Q: The target is a MmcQ/YjbR family DNA-binding protein from Eubacteriales, or possibly one domain of it.

Target sequence: MNQYPWLDEVLQSKKGCAKDYKAEWGWWRYQVGGKMFAATCQPGPEHKGYDQRELLTLKCEPALAELLRAEYPDIVPGFYTDKRHWISVFLDGAVPDDVLRGLCDRSYALVFGKLTKKLQRAIEAEAT

Starting minibinder: SADLSPEGREQLYREVGADDEEPDEEQLKPFSPEQRRDFKALYAYYLRYRRERDRLLARSGPGGPPSPEIQAAIARLRAPLEARVRAFLAQ

Co-folded model of the target and the binder:
Amino acid sequence: MNQYPWLDEVLQSKKGCAKDYKAEWGWWRYQVGGKMFAATCQPGPEHKGYDQRELLTLKCEPALAELLRAEYPDIVPGFYTDKRHWISVFLDGAVPDDVLRGLCDRSYALVFGKLTKKLQRAIEAEAT
Amino acid sequence: SADLSPEGREQLYREVGADDEEPDEEQLKPFSPEQRRDFKALYAYYLRYRRERDRLLARSGPGGPPSPEIQAAIARLRAPLEARVRAFLAQ
């Protein structure tokens, strides 16, 4: 059971967010400027360590990701993503709401900050 | 099942973008210098906590879980770290 009913609304509220379902993958994706900053999915039993639990996958600084994986049992290396720069969070787990919300904000900022300046300005102008 | 084909993994890599070893200054622009400094302080605190935790765990020796007294001592060390993580992420 997803313990974060606010999650979808918060992710979609990010400036320039485009949400879609990638049927070939079975993932809900949240993108900004064509780049993913969050995704949810439910891996099948063939993915040991992830199986059957709904995940949120987020971008994270490598040092923060290391700390989080060490100190939060429900934070694991990013599913299919680079394990240094991405984490996955079990949505039936116990990560506190404020921690997870902060991680969502941080993932968006990291991905948005890597977009070209032109695209950043276009996205920010659209939100006025 | 959320299983990606090789083509799906290639598409995912394009959509997550190529990551450099370290974020550049433009990627970190949304974070204030104060927030960057605060993270360095948090990580330094985590390293001190980890060292003390490891010292306590070494007292248990190999095999089996640590004693309830050692578990409680580690929990007391961890609570301030959790508070700092929460405060840092709330900015």
């Amino acid at each position: 059971m997803n313990q974060y009913p606010w999650l979808d609304e918060v992710l979609q509220s990010k400036k320039g967010c485009a949400k879609d379902y990638k049927a070939e993958w079975g993932w809900w994706r949240y993108q900004v400027g064509g780049k993913m900053f969050a995704a949810t999915c439910q891996p099948g039993p063939e993915h040991k360590g992830y199986d059957q639990r709904e995940l949120l996958t987020l971008k994270c600084e490598p040092a923060l990701a290391e700390l989080l994986r060490a100190e939060y049992p429900d934070i694991v290396p990013g599913f299919y993503t680079d394990k240094r720069h991405w984490i996955s969070v079990f949505l039936d787990g116990a990560v506190p709401d404020d921690v997870l919300r902060g991680l969502c904000d941080r993932s968006y900022a990291l991905v948005f900050g890597k977009l070209t300046k032109k695209l950043q300005r276009a996205i920010e102008a659209e939100a006025t | 099942s959320a299983d990606l084909s090789p083509e799906g993994r290639e598409q995912l890599y394009r959509e997550v973008g190529a990551d450099d070893e370290e974020p550049d200054e433009e990627q970190l622009k949304p974070f204030s210098p104060e927030q960057r400094r605060d993270f360095k302080a948090l990580y330094a605190y985590y390293l001190r906590y980890r060292r003390e935790r490891d010292r306590l765990l070494a007292r248990s020796g190999p095999g089996g879980p640590p004693s309830p007294e050692i578990q409680a001592a580690i929990a007391r060390l961890r609570a301030p770290l959790e508070a700092r993580v929460r405060a840092f992420l709330a900015q």

A: All structures and effects here are computed, not measured, and come from comparing predicted interfaces.

Q: What happens when the binder's Glu15, in helix 1, is mutated to Trp?

A: The variant probably ranks worse and is set aside. Glu15 forms a salt bridge with target Arg29 and a hydrogen bond with Gln31, while its backbone pairs with Met36. Trp cannot supply that negative charge, a plausible cost, but the variant's placement is too uncertain to read its contacts.

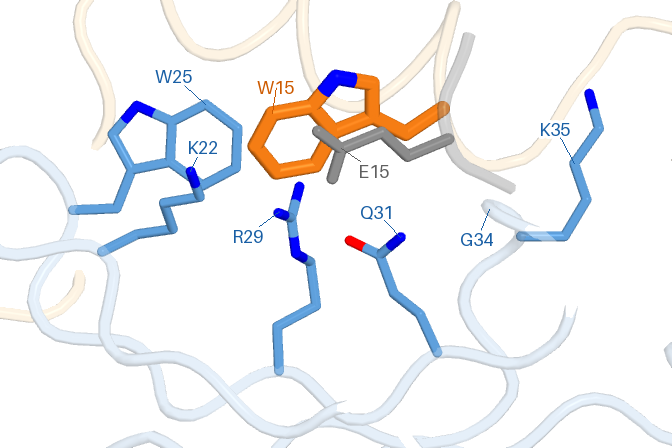
Glu15 to Trp near target Arg29, Gln31 and Lys35, with the old side chain gray, the new one orange and target residues blue. Throughout, dashed lines are the polar contacts of just the one model drawn; some don't hold up in repeat predictions, and the text doesn't count them.

Q: And Arg14 to Phe, next door?

A: Predicted binding is greatly reduced. Arg14 hydrogen-bonds to target Lys35 through the backbone, which Phe could also do in principle. The variant has no reliable docking, and that contact does not explain the drop.

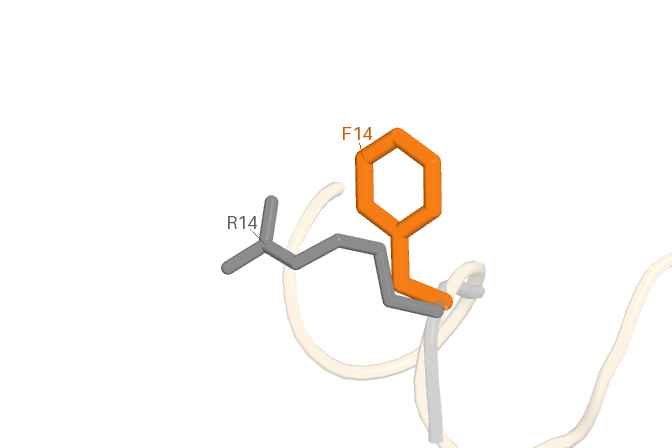
Arg14 to Phe, with no target residue close enough to draw.

Q: How about Gly8 to Ala, in the same helix?

A: It is predicted to bind more weakly. Gly8 only grazes target Trp25. Ala usually suits a helix, but there may be no room for its methyl group here; without a dependable model of the complex, that remains a guess.

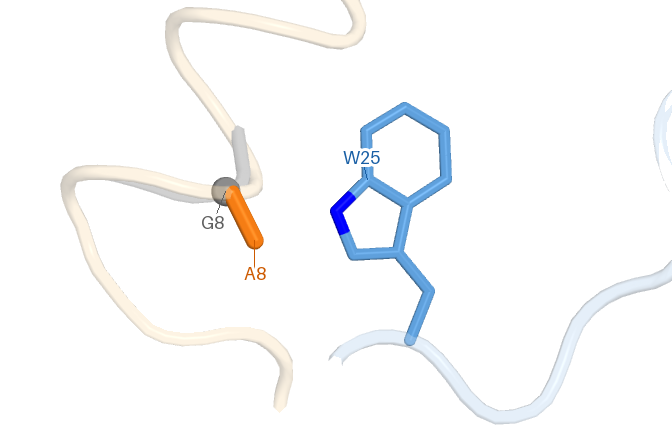
Gly8 to Ala beside target Trp25.

Q: What does Leu42 to Trp do in helix 3?

A: Predicted affinity is lower. Leu42 lies at the edge of contact with target Leu67. The much larger ring may be hard to accommodate, though the variant cannot be placed well enough to tell.

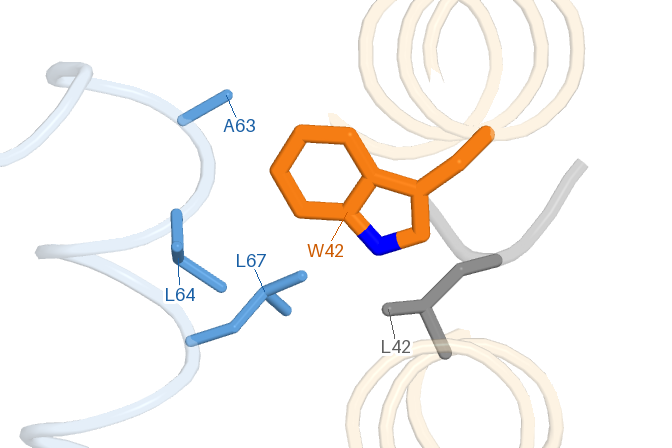
Leu42 to Trp near target Ala63, Leu64 and Leu67.

Q: And Gln27 to Met, in helix 2?

A: This is expected to be a far weaker binder, so the starting sequence remains the working design. Gln27 hydrogen-bonds to the backbone of target Leu110 and rests against Lys114. Met is similar in length but lacks the amide, which may matter, although its own contacts are unresolved.

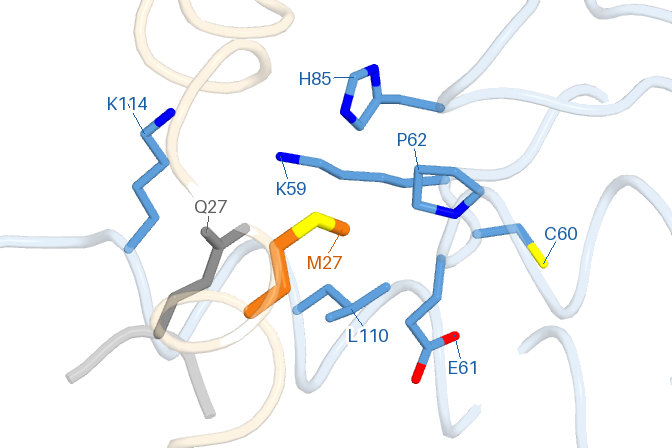
Gln27 to Met, with the variant laid onto the earlier design's pose, near target Glu61, His85, Leu110 and Lys114.

Q: What about Glu82 to Leu, in helix 4?

A: It is predicted to bind far more tightly and becomes the working design. Glu82 hardly reaches target Tyr72, whereas Leu settles against it. Leu likely suits the aromatic ring better, and it removes a negative charge near target Glu71.

Other contacts move too. Binder Glu22 gains a salt bridge with target Lys114, Asp24 replaces Glu21 as the partner of target Arg84, Gln27 meets target His85, and Arg86 loses its packing against target Asp98. The benefit may therefore not be purely local.

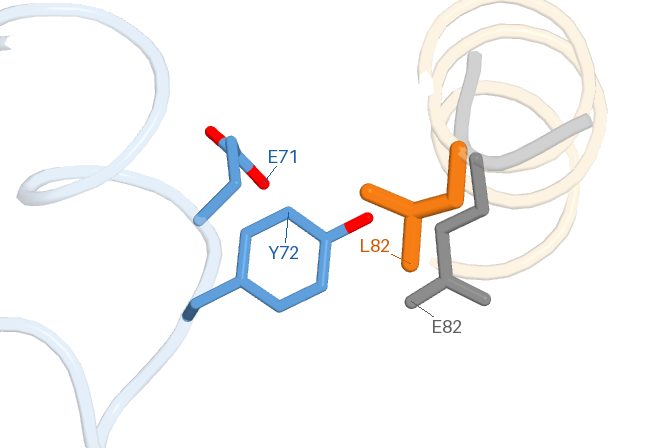
Glu82 to Leu beside target Glu71 and Tyr72.

Q: How does Pro23 to Asp fare, in the loop before helix 2?

A: Predicted binding is improved, and the mutation is kept. Neither residue holds a steady contact with the target, so any effect seems indirect, perhaps through a more flexible loop. Binder Glu22 now lies against target Lys114 and Gln27 hydrogen-bonds to target His85, while Leu89 slips off target Arg106.

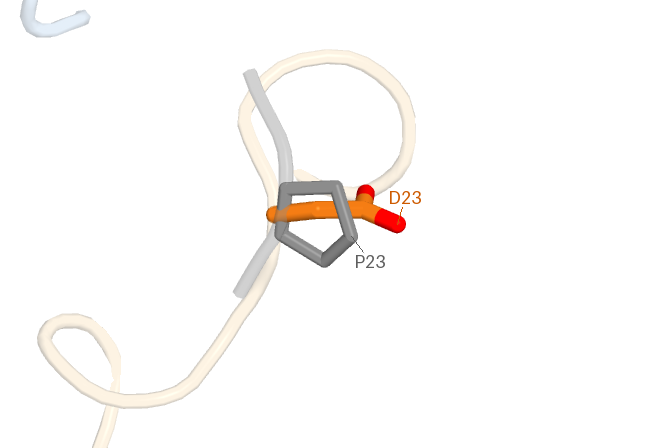
Pro23 to Asp, with no target residue within drawing range.

Q: What about Asp3 to Ser, in the opening loop, together with Phe39 to Gly, in helix 3?

A: The pair ranks better, and both join the working design. Asp3 hydrogen-bonds to target Tyr80 but sits near the like charge of Glu46. Neutral Ser hydrogen-bonds to Glu46 and His47, plausibly relieving repulsion. Gly39 gives up the contacts Phe makes with target Ala63 and Leu64.

Elsewhere, binder Ala2 gains a backbone hydrogen bond with target Trp27, Tyr43 leans on Glu66, and Gln27 trades its bond to His85 for contact with Glu61. Neither mutation can be credited alone.

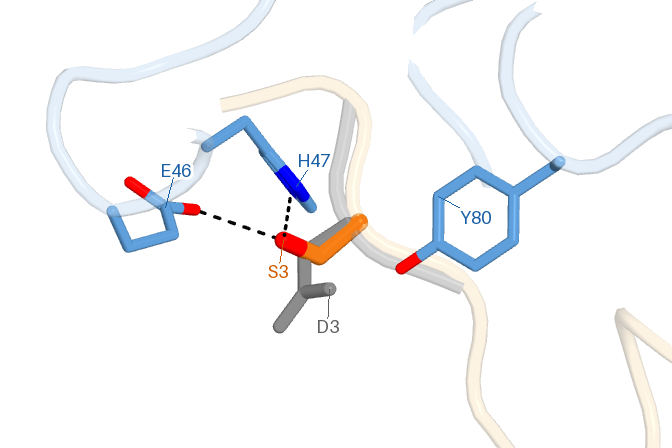
Asp3 to Ser near target Glu46, His47 and Tyr80.

Q: And Phe31 to Asp, in the loop after helix 2, with Leu82 to Trp?

A: Predicted affinity is far lower, so neither is kept. Phe31 nestles against target Arg106, Ala109 and Leu110, while Asp only brushes Arg106 and Ala109. Trp82 extends beyond target Tyr72 to Leu68 and Glu71. Among other shifts, binder Pro30 leaves target Gly113 and Leu42 leaves Leu67. Losing the Phe ring is a plausible cause, but crowding by Trp could contribute.

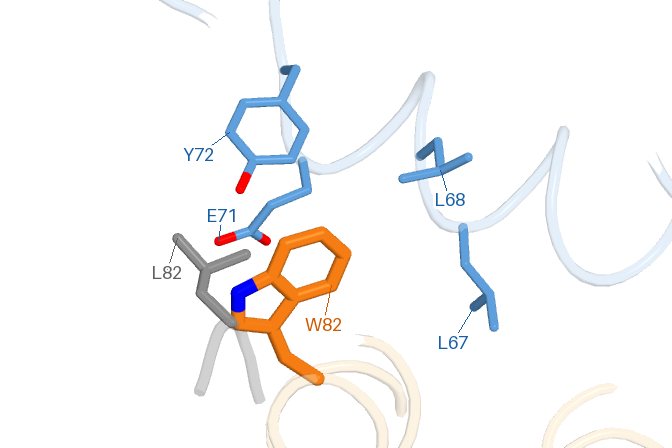
Leu82 to Trp among target Leu67, Leu68, Glu71 and Tyr72.

Q: What does Leu81 to Phe do in helix 4?

A: Predicted binding is essentially unchanged, and Leu stays. Leu81 rests on target Glu71; Phe also reaches Leu67, and binder Phe88 picks up target Leu64. However, binder Val85 loses target Leu67 and Tyr72, so the ring seems to trade one set of contacts for another.

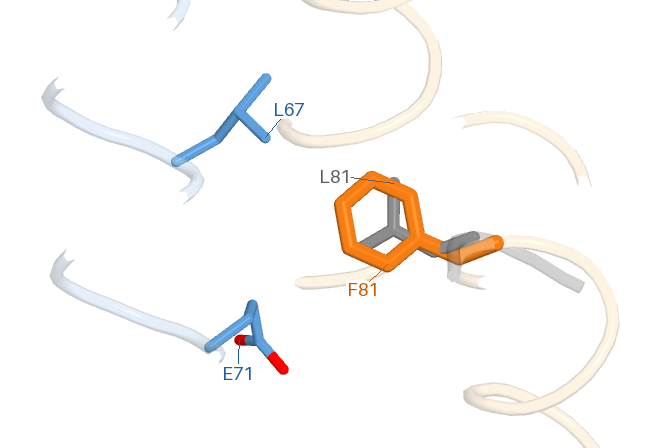
Leu81 to Phe beside target Leu67 and Glu71.

Q: How about Gln11 to Trp, in helix 1, with Leu89 to Trp, in helix 4?

A: This variant is predicted to bind much more weakly and is dropped. Trp11 keeps Gln's contact with target Trp25 and adds Arg29, but loses the hydrogen bond to Lys22. Trp89 adds target Leu64 to the Val99, Gly102 and Leu103 that Leu covers.

The binder shifts as well: its Ser1, Ala2 and Leu12 lose contacts with target Gly44, Phe79 and Trp25, respectively, while Ala2 finds Gln42 and Val16 finds Thr81. Either bulky ring could be displacing it.

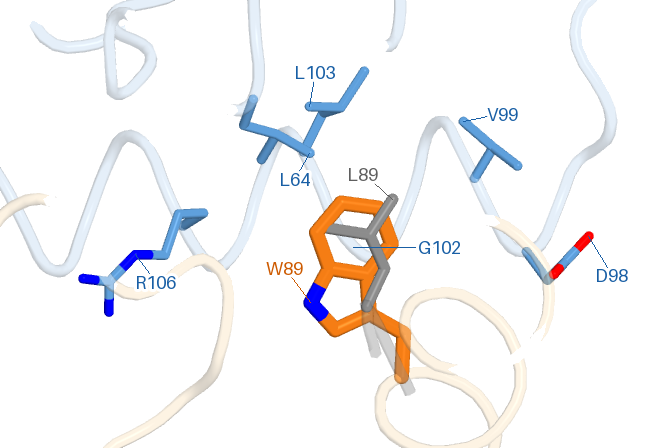
Leu89 to Trp among target Leu64, Val99, Gly102 and Leu103.

Q: And Leu4 to Phe, in the opening loop, with Val85 to Pro, in helix 4?

A: It ranks far worse and is not kept. Leu4 fits among target Trp25, Trp27 and Tyr80, and Val85 touches target Leu67 and Tyr72. Phe might overfill the aromatic cluster, and Pro tends to disrupt helices. No trustworthy arrangement emerges, and the two effects cannot be separated.

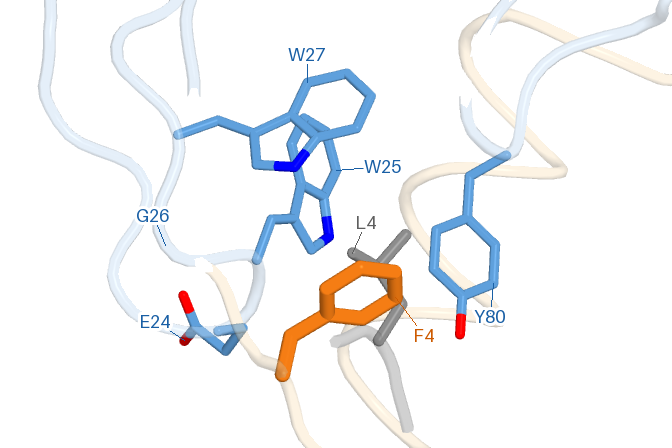
Leu4 to Phe near target Trp25, Trp27 and Tyr80.

Q: What happens with Asp19 to Gly, in the loop after helix 1?

A: Predicted affinity is about the same, and Asp stays. Asp19 forms salt bridges with target Lys59 and Lys114, touches His85 and hydrogen-bonds to Trp86. Gly keeps none of this, while binder Ser1 gains a hydrogen bond to the backbone of target Gln42. The loop's polar contacts may yield little net benefit, since water competes for such groups.

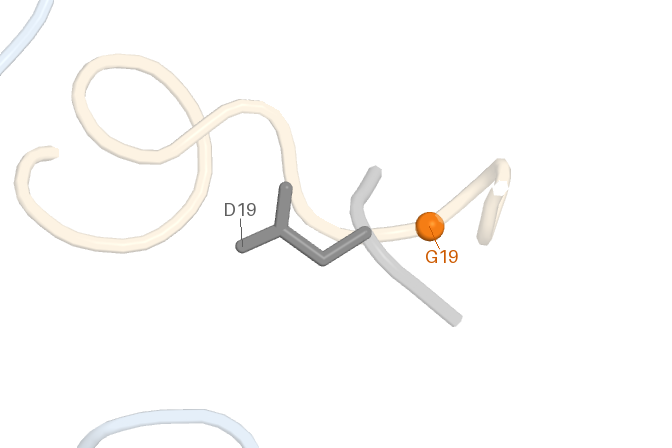
Asp19 to Gly, with the old binder laid onto the new pose and no target residue near enough to draw.

Q: What about Phe31 to Leu with Leu89 to Lys?

A: Predicted binding is sharply reduced, and both are discarded. Leu is smaller than the ring that covers target Arg106, Ala109 and Leu110. Lys puts a charge where Leu89 meets nonpolar target Val99 and Leu103, close to positive Arg106. Either could be costly, but the model cannot position this variant with any certainty.

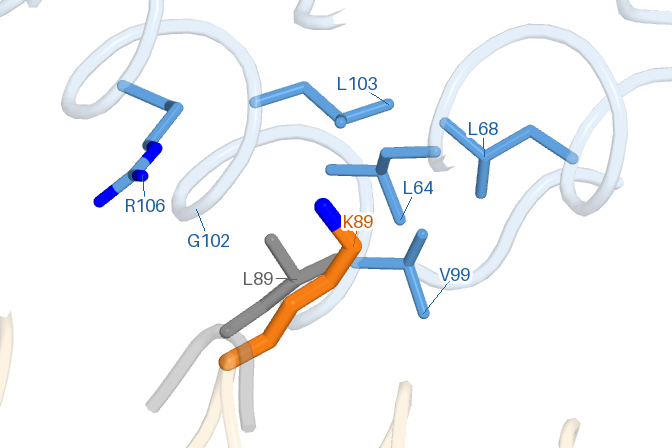
Leu89 to Lys near target Val99, Gly102, Leu103 and Arg106.

Q: And Glu22 to Leu, in the loop before helix 2?

A: It ranks about level with the working design, which stands. Leu still lies against target Lys114 but cannot form Glu's salt bridge, suggesting that this charge pair adds little.

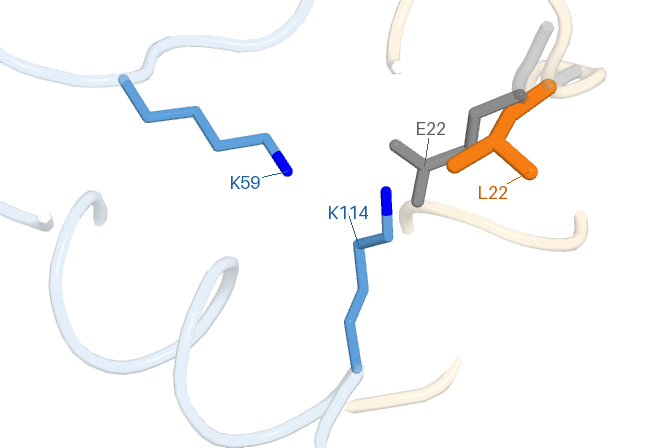
Glu22 to Leu near target Lys59 and Lys114.

Q: How does Arg53 to Lys fare, in helix 3?

A: Predicted binding is much the same, and Arg stays. Both residues form a salt bridge with target Glu71, so either positive side chain appears to serve.

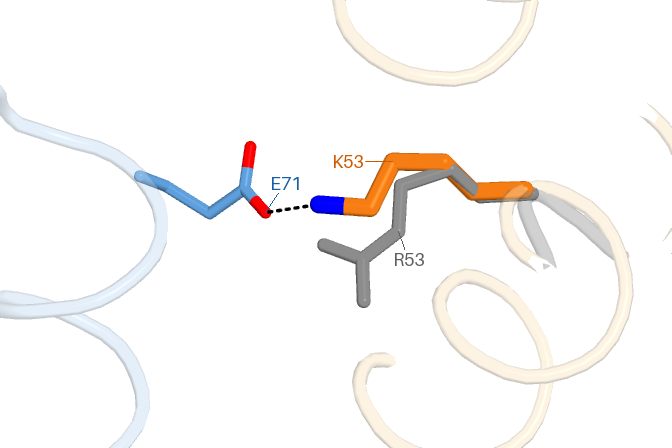
Arg53 to Lys beside target Glu71.

Q: What about Gln11 to Glu with Glu22 to Asp?

A: Predicted affinity is roughly unchanged, so neither is adopted. Glu11 turns the hydrogen bond with target Lys22 into a salt bridge and still touches Trp25, while binder Glu15 gains packing against target Arg29. The shorter Asp22 loses target Lys114 and only skims His85. The effects may cancel, or both may be small.

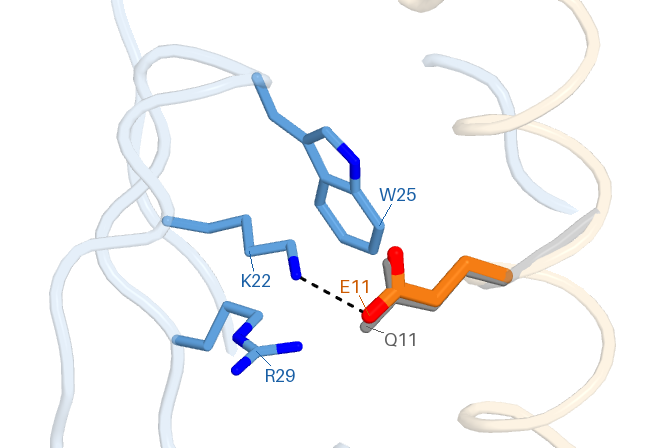
Gln11 to Glu near target Lys22, Trp25 and Arg29.

Q: And Tyr43 to Phe, in helix 3?

A: It ranks about the same, and Tyr stays. Phe keeps the ring against target Ala63 and Glu66 but loses the hydrogen bond to Glu66, so the hydroxyl looks dispensable. Elsewhere, binder Asp20 takes over target Lys59 from Asp19 and hydrogen-bonds to Trp86.

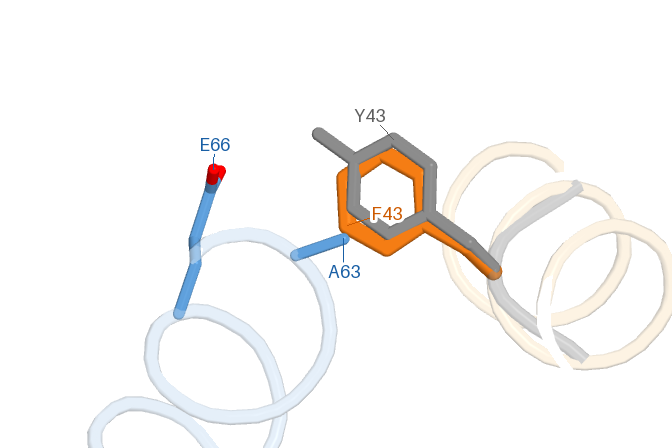
Tyr43 to Phe beside target Ala63 and Glu66.

Q: Which design is best overall?

A: The working design carrying Asp3 to Ser, Pro23 to Asp, Phe39 to Gly and Glu82 to Leu. It is predicted to bind far more tightly than the start, with a confidently modelled interface.

Final sequence: SASLSPEGREQLYREVGADDEEDDEEQLKPFSPEQRRDGKALYAYYLRYRRERDRLLARSGPGGPPSPEIQAAIARLRAPLLARVRAFLAQ

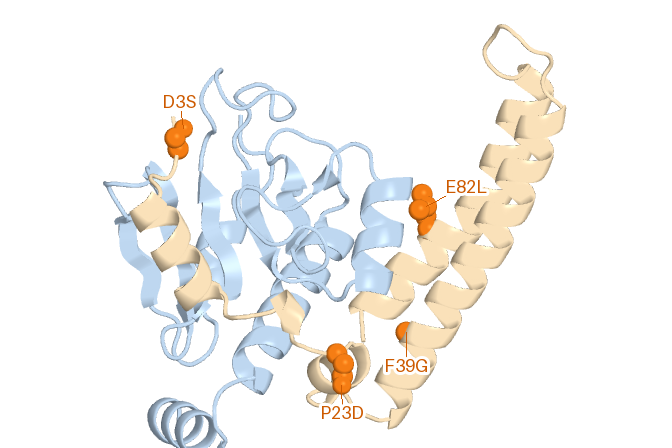
The whole final complex, with the target pale blue, the binder pale orange and side chains that differ from the start as orange spheres.

Q: What does this target want from a binder?

A: The predictions favor nonpolar side chains that fit without crowding. The clearest case is binder Leu82 against target Tyr72. Binder Leu4 and Leu12 sit among target Trp25, Trp27 and Tyr80, Phe31 covers Arg106, Ala109 and Leu110, and Val85 and Leu89 meet the surfaces around Leu67 and Val99. Support for these is less direct, since they are mutated only in pairs or, for Leu12, not at all.

Among polar residues, the predictions favor keeping binder Arg14, Gln27 and probably Glu15, facing target Arg29. Neutral Ser3 near target Glu46 is favored in combination with Gly39, and Asp is preferred to Pro at binder position 23. Arg or Lys at 53 pairs with target Glu71, and either Tyr or Phe serves at 43. The salt bridges from binder positions 19 and 22 each appear optional.

The predictions argue against enlarging binder Gly8 or Leu42, and suggest caution with shrinking Phe31, placing Trp or Lys at 89, or putting Pro in helix 4. They favor a close fit over a larger side chain that merely reaches more of the target.